Q: A tryptophan, with its broad aromatic ring, sits on a helix of our target, a DUF4262 domain-containing protein from Pseudomonadota.

The target sequence, possibly a single domain, is: MPNREAKDPAESKALADVEAYGCHILYVLEEDDNPPFSYSVGIEHNFKAPELIVIGLKPEISQSIINEYCRRVRSGEIFEPGQRASGFVNGFDCQFGTVHVGHYREHFGWDIWFYDGLDFRVMQLIFPTTEGVWPWEVDASDWFRARQPLLDTEPSPKDMD

The starting minibinder, 79 residues long, is: DEVESWASEDVVRRLIGGRRRTIASLPAGPENPREDYVRLLEALIADFAELLRSGEASEEQIENYLEAIESVAEAIRRQ

Here is the predicted structure of the unmutated complex.
Amino acid sequence: MPNREAKDPAESKALADVEAYGCHILYVLEEDDNPPFSYSVGIEHNFKAPELIVIGLKPEISQSIINEYCRRVRSGEIFEPGQRASGFVNGFDCQFGTVHVGHYREHFGWDIWFYDGLDFRVMQLIFPTTEGVWPWEVDASDWFRARQPLLDTEPSPKDMD
Amino acid sequence: DEVESWASEDVVRRLIGGRRRTIASLPAGPENPREDYVRLLEALIADFAELLRSGEASEEQIENYLEAIESVAEAIRRQ
């Protein structure tokens, strides 16, 4: 049983959304040096596809992206890490990346609650600047890199600096 | 932190990585064609307007926003 019993109205809404709409969408507000991010709950349970995280975007844009992803995986579309994709933010190509499990406790508390553990997959949808610069490129500014941290490697271990 | 009007009715504060963060839900929906596209269009226009007011928009940035806006408007029209 991947979900848990609801203990408050927010958990009740999450379970209801997963059942009725295929997923529940969380937005974590920007705070201090931490960028805002949005992520899905329930997609792996319902459709056997990874959950999705988007970092650094306005909530309306993030909502549109995650709902579109949910619609496509519900229809049977398969996305893989490294894949370029269009139609999530029209006019901008995006790219899927892996999410290392070391990021799960910091980012995906509602998935951890829903799945009762860490046994779920997540992909990050990565977007470029409006000039087409990706966060892994040499031209990416420090601000842009910090606004959209890539989650495909372990969190900042000191021995790797 | 205050919840913006864009959030659902449920706002909770939870620990994430030892920090207390403000978390809100966003509307999920199996069929949200017109209203979701309208909300996306509004956000794109607001971002584009801010970029234009900065006086620092490149030609590529302008073209990317125009393409995004046109595509969303076409999606609305198809609804």

How are edits to it judged?

A: Each step edits the running best and is compared with it. Structures and outcomes alike are computed, not measured, and the assessment concerns the modelled interface.

Q: The first step changes binder aspartate 36 to glutamine. What happens?

A: Asp36, in the first helix, has no contacts to report, because the starting design cannot be placed reliably on the target. Predicted affinity stays about level. Placement remains uncertain with Gln36, and the starting design is still the running best.

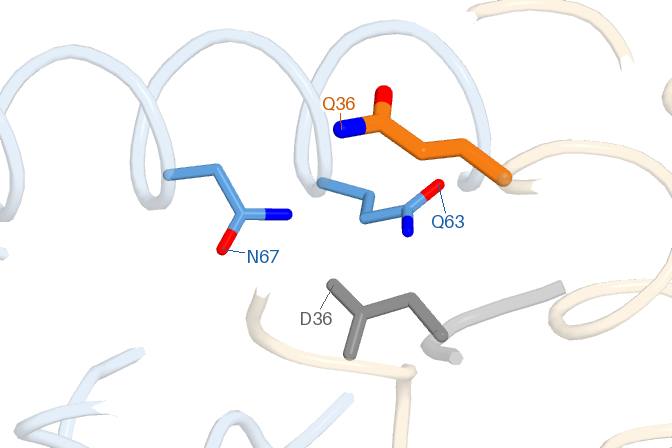
Aspartate 36 to glutamine near target Gln63 and Asn67, with the old binder overlaid on the new pose, the old side chain gray, the new one orange and target residues blue. Throughout, dashed lines are the polar contacts of just the one model drawn; only those that persist from model to model count as bonds in the text.

Q: What about arginine 19 to glutamine, in the binder's second strand?

A: Arg19 likewise has no dependable contacts. The edit is predicted to improve binding and is kept. Gln19 hydrogen-bonds to target Asn34, so a neutral amide may fit this target loop better than a long, charged side chain.

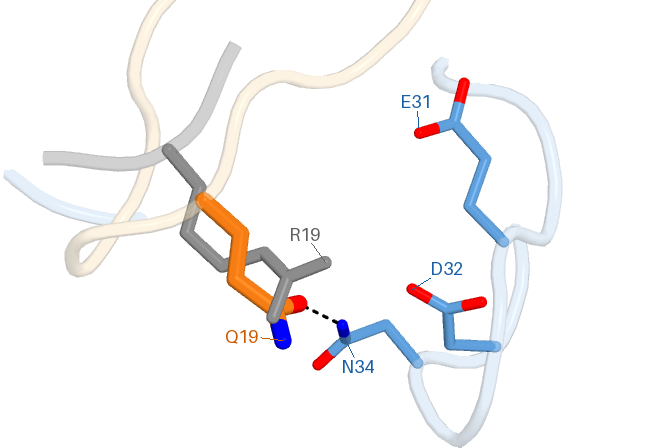
Arginine 19 to glutamine, with target Glu31, Asp32 and Asn34.

Q: And tyrosine 65 to arginine, in the second helix?

A: Tyr65 rests against target Phe92 and Thr130. Predicted affinity increases, giving a new running best. The binder repositions, and Arg65 forms a salt bridge with target Glu31. Binder Gln19 gains a hydrogen bond to target Asp32, and binder Ser25 one to target His24, while some contacts with target Gln63 disappear. Positive charge probably suits the acidic loop, though the wider rearrangement may contribute.

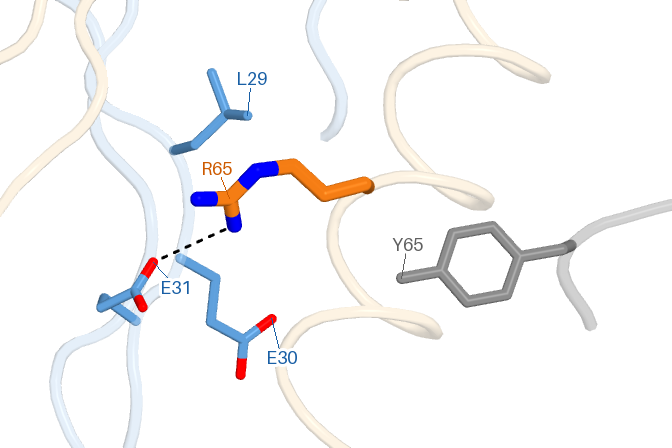
Tyrosine 65 to arginine, old binder overlaid on the new pose, with target Leu29, Glu30 and Glu31.

Q: What does glutamate 60 to arginine do on that same helix?

A: Binder Glu60 touches target Asp32, its negative charge close to both that residue and target Glu30. The predicted effect is positive, and the edit carries forward. Arg60 makes a salt bridge with target Glu30, and binder Glu67 gains one with target Lys58. The likely reason is that repulsion has become attraction.

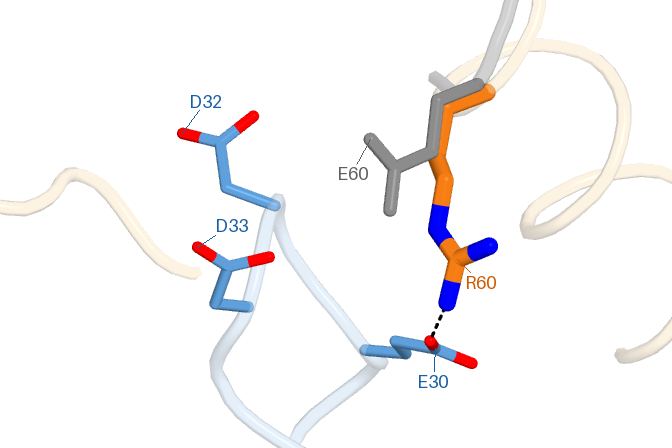
Binder glutamate 60 to arginine, with target Glu30, Asp32 and Asp33.

Q: How does valine 12 to asparagine fare, in the first strand?

A: Val12 lies against target Trp110. Predicted affinity decreases, so valine stays. Asn12 only grazes target Ala10 and Trp110. An amide prefers water or hydrogen-bond partners, and is presumably a poorer cover for the ring than valine's hydrocarbon.

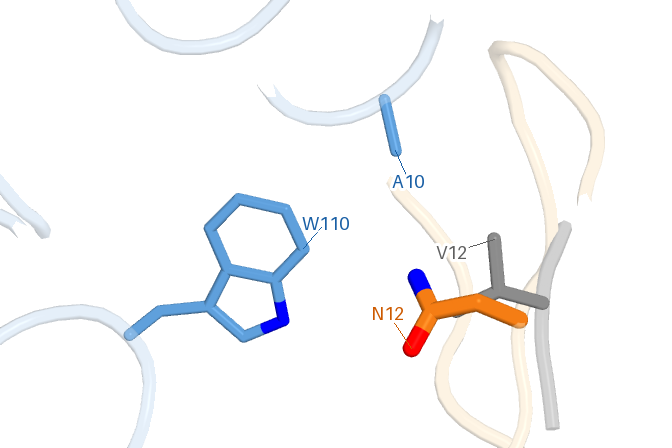
Valine 12 to asparagine, with target Ala10 and Trp110.

Q: The next step pairs leucine 26 to histidine with asparagine 32 to phenylalanine. What follows?

A: Binder Leu26, in the second strand, pairs its backbone with target Ile25 and nestles among target Ile25, Tyr27, Pro59 and Gln63. Binder Asn32, in a loop, hydrogen-bonds to that Gln63. Together the edits are predicted to impair binding severely, and neither is kept. The binder moves, with His26 against target Asp17 and Tyr21, and Phe32 finding no lasting partner. Lost leucine packing is a plausible cause, but this step cannot separate the edits.

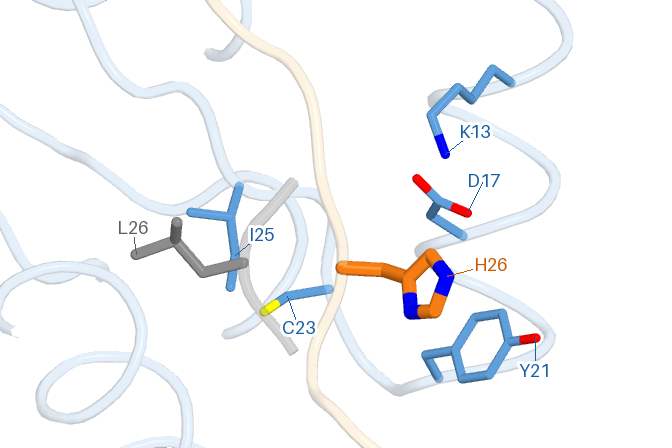
Binder leucine 26 to histidine, old binder overlaid on the new pose, with target Asp17, Tyr21 and Ile25.

Q: What about alanine 24 to isoleucine?

A: Ala24, also in the second strand, shares a backbone hydrogen bond with target Tyr27. Predicted binding is essentially unchanged, and alanine remains. Ile24 preserves that bond and adds packing against target Tyr27 and Leu29, while binder Ala28 loses touch with target Asp17. Extra contact does not automatically bring a gain.

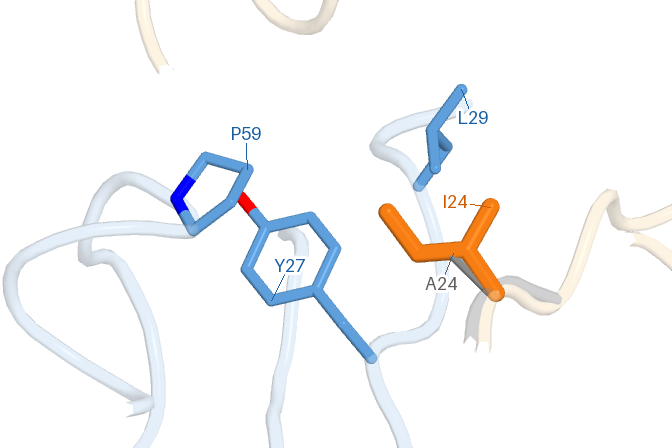
Alanine 24 to isoleucine, with target Tyr27, Leu29 and Pro59.

Q: And alanine 24 to valine?

A: Starting from the same backbone pairing, the predicted effect is negative, and the edit is dropped. Val24 touches the same residues as isoleucine, so its own contacts do not explain the difference. Neighbouring binder Ser25 loses its contacts with target Lys13 and His24, which may matter.

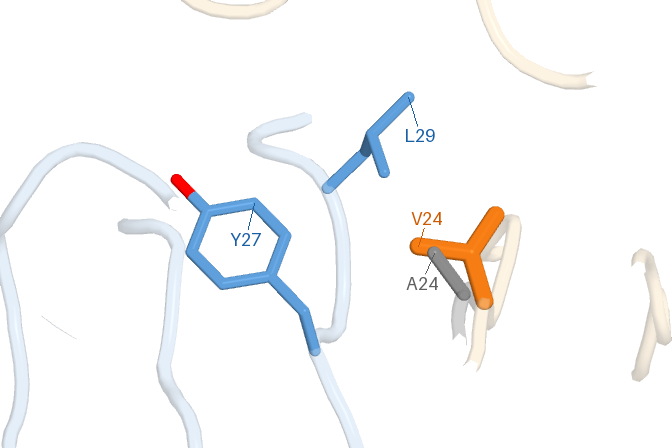
Alanine 24 to valine, with target Tyr27 and Leu29.

Q: What comes of asparagine 64 to histidine, in the second helix?

A: Asn64 sits against target Glu30. Predicted affinity decreases sharply, so asparagine is retained. His64 still touches Glu30 and even hydrogen-bonds to it. Binder Glu67 loses its salt bridge with target Lys58, but the contacts do not clearly account for so large a drop.

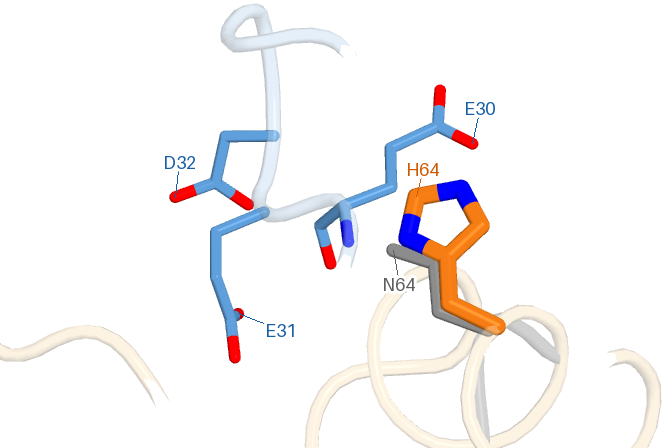
Asparagine 64 to histidine, with target Glu30, Glu31 and Asp32.

Q: What if the edit is leucine 26 to threonine?

A: Binder Leu26 has its backbone bond to target Ile25 and its seat beside target Tyr27 and Pro59. The edit is predicted to diminish binding greatly and is discarded. The binder shifts, and Thr26 hydrogen-bonds to target Lys13 and Asp17 instead. This isolated edit suggests that leucine's nonpolar bulk holds the strand in place, and that new polar bonds cannot compensate.

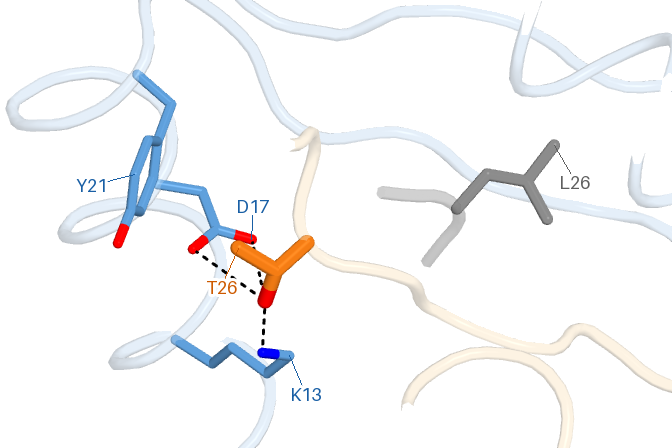
Binder leucine 26 to threonine, old binder overlaid on the new pose, with target Lys13, Asp17 and Tyr21.

Q: How about aspartate 10 to phenylalanine, in a binder loop?

A: Asp10 just brushes target Lys13. This edit is predicted to boost binding and joins the running best. Phe10 lies against Lys13, and binder Asp36 gains a salt bridge with the same lysine. Lysine has a hydrocarbon stem beneath its charged tip, which probably gives the ring a useful surface.

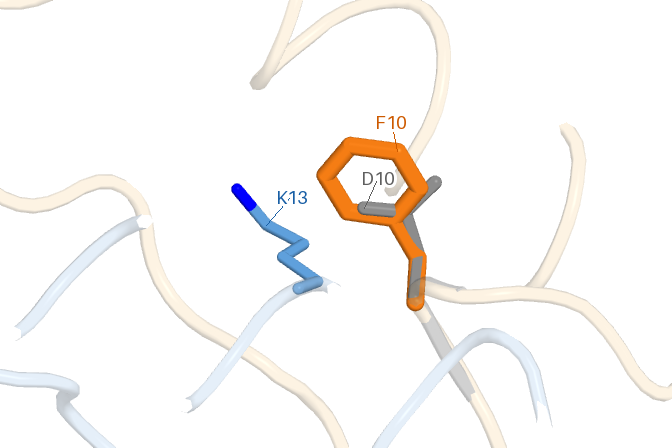
Aspartate 10 to phenylalanine, with target Lys13.

Q: And glutamate 56 to arginine, in another loop?

A: Glu56 has no persistent contact with the target. The predicted effect is neutral, and the running best stands. Arg56 has no partner either, although binder Arg60 gains a salt bridge with target Asp33. Position 56 seems too remote for its charge to matter much.

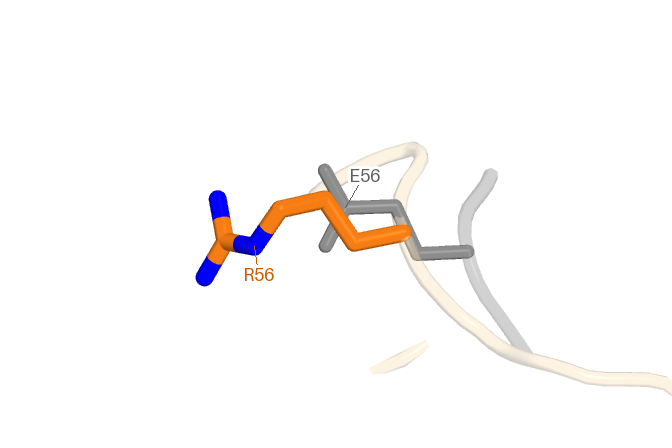
Glutamate 56 to arginine, with no target residue near enough to draw.

Q: What does phenylalanine 10 to glycine do?

A: Phe10 leans on target Lys13. The predicted effect is strongly negative, so phenylalanine stays. Gly10 makes no lasting contact, binder Glu9 stops packing against Lys13, and binder Arg14 loses its salt bridge with target Asp8. Glycine removes the packing surface and may also loosen the loop, unsettling its neighbours.

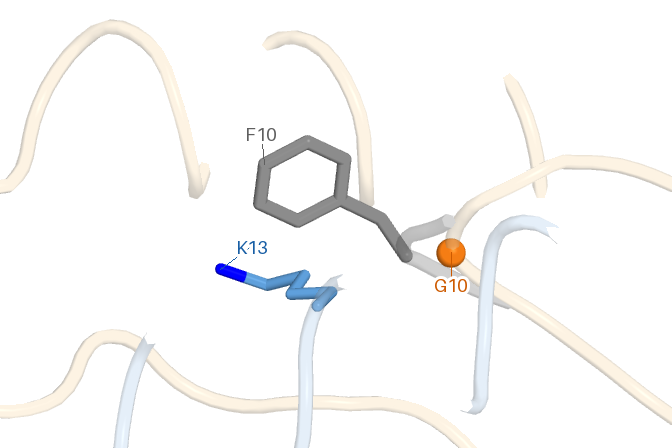
Phenylalanine 10 to glycine, with target Lys13.

Q: The next step combines aspartate 36 to asparagine and alanine 75 to leucine. How does it fare?

A: Asp36 has its salt bridge with target Lys13, and Ala75, in the second helix, touches target Glu60. Predicted affinity increases, and both edits carry forward. Asn36 scarcely reaches Lys13, while Leu75 spans target Glu60 and Gln63. Binder Val12 and Ile23 also pick up packing against target Trp110. Broader packing may outweigh the lost salt bridge, but neither edit can be credited alone.

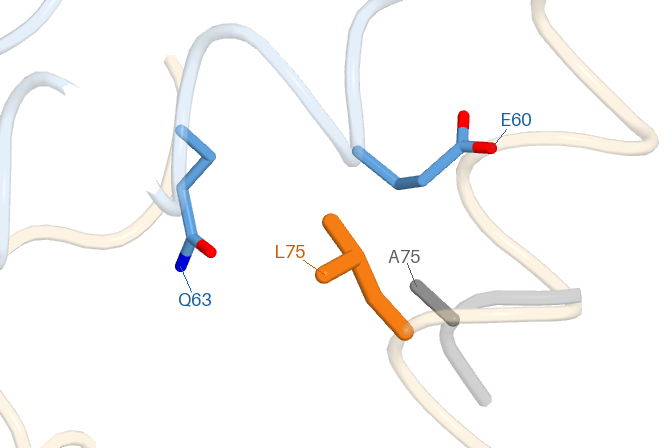
Alanine 75 to leucine, with target Glu60 and Gln63.

Q: What about tyrosine 37 to histidine, in the first helix?

A: Tyr37 hydrogen-bonds to target Gln63. Predicted affinity holds about steady, and tyrosine is retained. His37 bonds to the same residue, so either polar ring appears able to do the job.

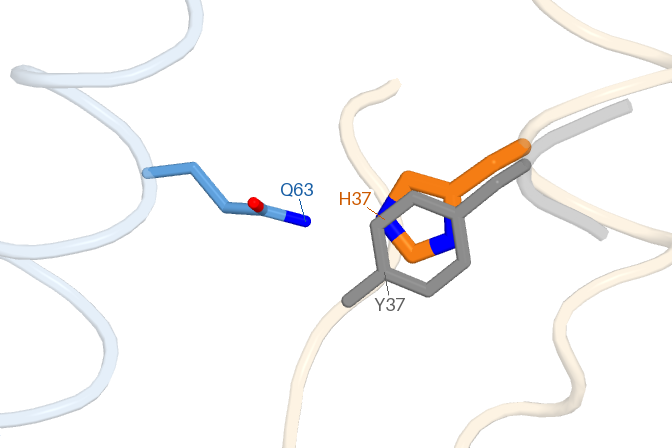
Tyrosine 37 to histidine, with target Gln63.

Q: And glutamate 74 to tyrosine, in the second helix?

A: Glu74 rests on target Glu60. Little changes in predicted binding, so the edit is not adopted. Tyr74 rests there too, while binder Ser71 trades a hydrogen bond to that residue's backbone for packing. The exchange looks roughly even.

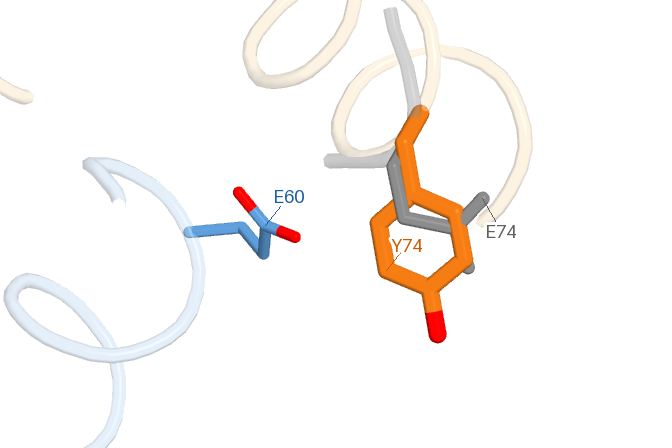
Glutamate 74 to tyrosine, with target Glu60.

Q: What happens with isoleucine 16 to valine, in the first strand?

A: Ile16 contacts target Glu106. The edit makes no clear difference to predicted binding, and isoleucine remains. The shorter Val16 only skims target Phe37 and Glu106. Binder Val12 and Ile23 lose their packing against target Trp110, while binder Ala68 gains some against target Leu29, perhaps offsetting the loss.

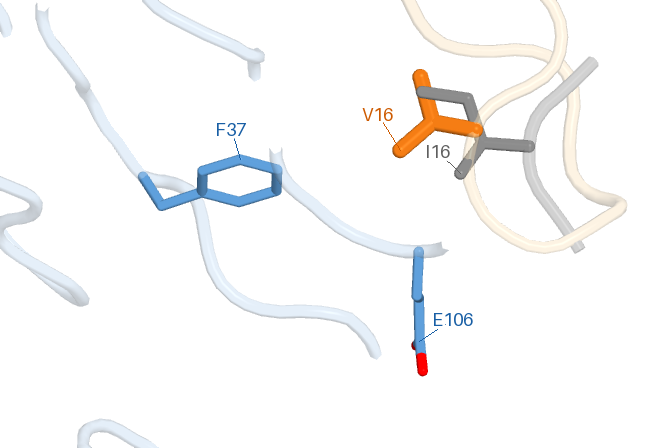
Isoleucine 16 to valine, with target Phe37 and Glu106.

Q: How does glutamine 19 to methionine turn out?

A: Gln19 lies against target Glu31 and hydrogen-bonds to target Asp32. Predicted affinity decreases steeply, and glutamine stays. The binder repositions, Met19 meets target Arg105, and packing against target Lys13 and Trp110 is lost. Methionine cannot donate glutamine's hydrogen bond. Since arginine also fares worse than glutamine, this spot seems to favor a neutral, polar side chain.

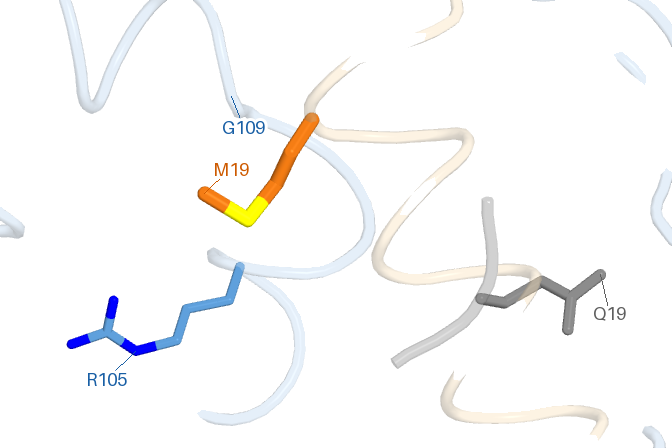
Glutamine 19 to methionine, old binder overlaid on the new pose, with target Arg105 and Gly109.

Q: And glutamate 9 to arginine together with leucine 26 to serine?

A: Binder Glu9, in a loop, forms a salt bridge with target Lys13, though it lies near the like-charged target Asp17. Binder Leu26 holds its usual place against target Ile25 and Tyr27. The pair is predicted to impair binding heavily and is set aside. In the shifted complex, Arg9 has no stable partner and Ser26 hardly reaches target Lys13, Asp17 and Ile25. Either edit could be responsible, though the result fits the other polar replacements of this leucine.

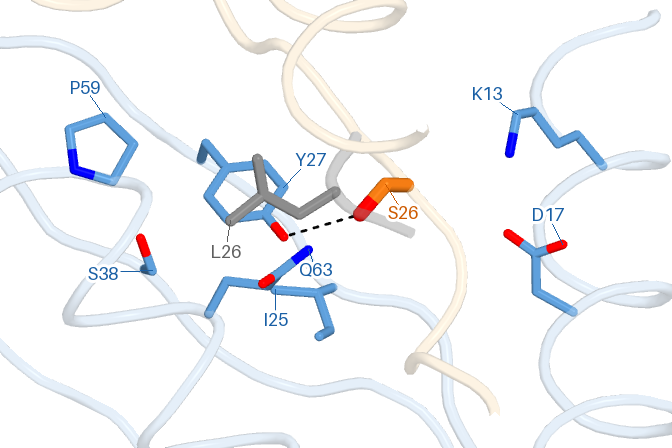
Binder leucine 26 to serine, with target Lys13, Asp17, Ile25, Tyr27 and Pro59.

Q: Which design is best overall?

A: It carries aspartate 10 to phenylalanine, arginine 19 to glutamine, aspartate 36 to asparagine, glutamate 60 to arginine, tyrosine 65 to arginine and alanine 75 to leucine. Its predicted binding is far better than the starting design's, and its interface is modelled with confidence.

Its sequence is: DEVESWASEFVVRRLIGGQRRTIASLPAGPENPRENYVRLLEALIADFAELLRSGEASERQIENRLEAIESVAELIRRQ

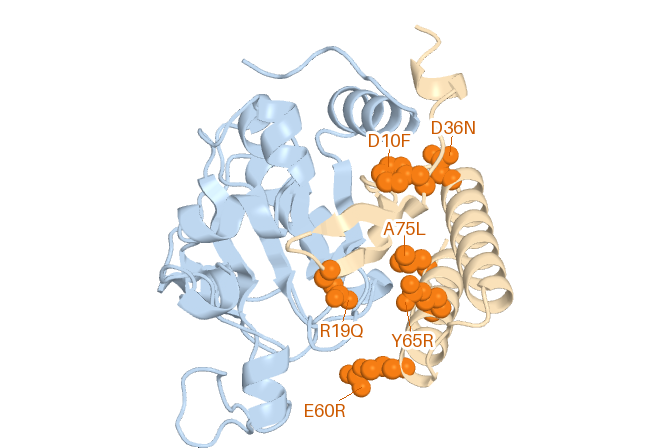
The whole final complex, with the target pale blue, the binder pale orange and side chains that differ from the start as orange spheres.

Q: So what does this target want from a binder?

A: The predictions favor a strand whose backbone, at binder positions 22, 24 and 26, pairs with target Leu29, Tyr27 and Ile25. Position 26 does best with nonpolar leucine, while alanine suffices at 24. Facing the target's acidic loop, Glu30 to Asp32, they favor binder arginines at 60 and 65 and neutral amides at 19 and 64.

They also favor nonpolar cover for target Lys13 and Trp110. In the final model binder Phe10 touches both, and binder Val12 and Ile23 join it on the tryptophan. Binder Leu75 adds packing at target Glu60 and Gln63, though its benefit is seen only alongside binder Asn36.

On the binder, the predictions argue against polar residues at 26, asparagine at 12, glycine at 10, methionine at 19, valine at 24, histidine at 64 and negative charge at 60. Added contacts are no guarantee of higher predicted affinity, especially when existing ones are lost in exchange.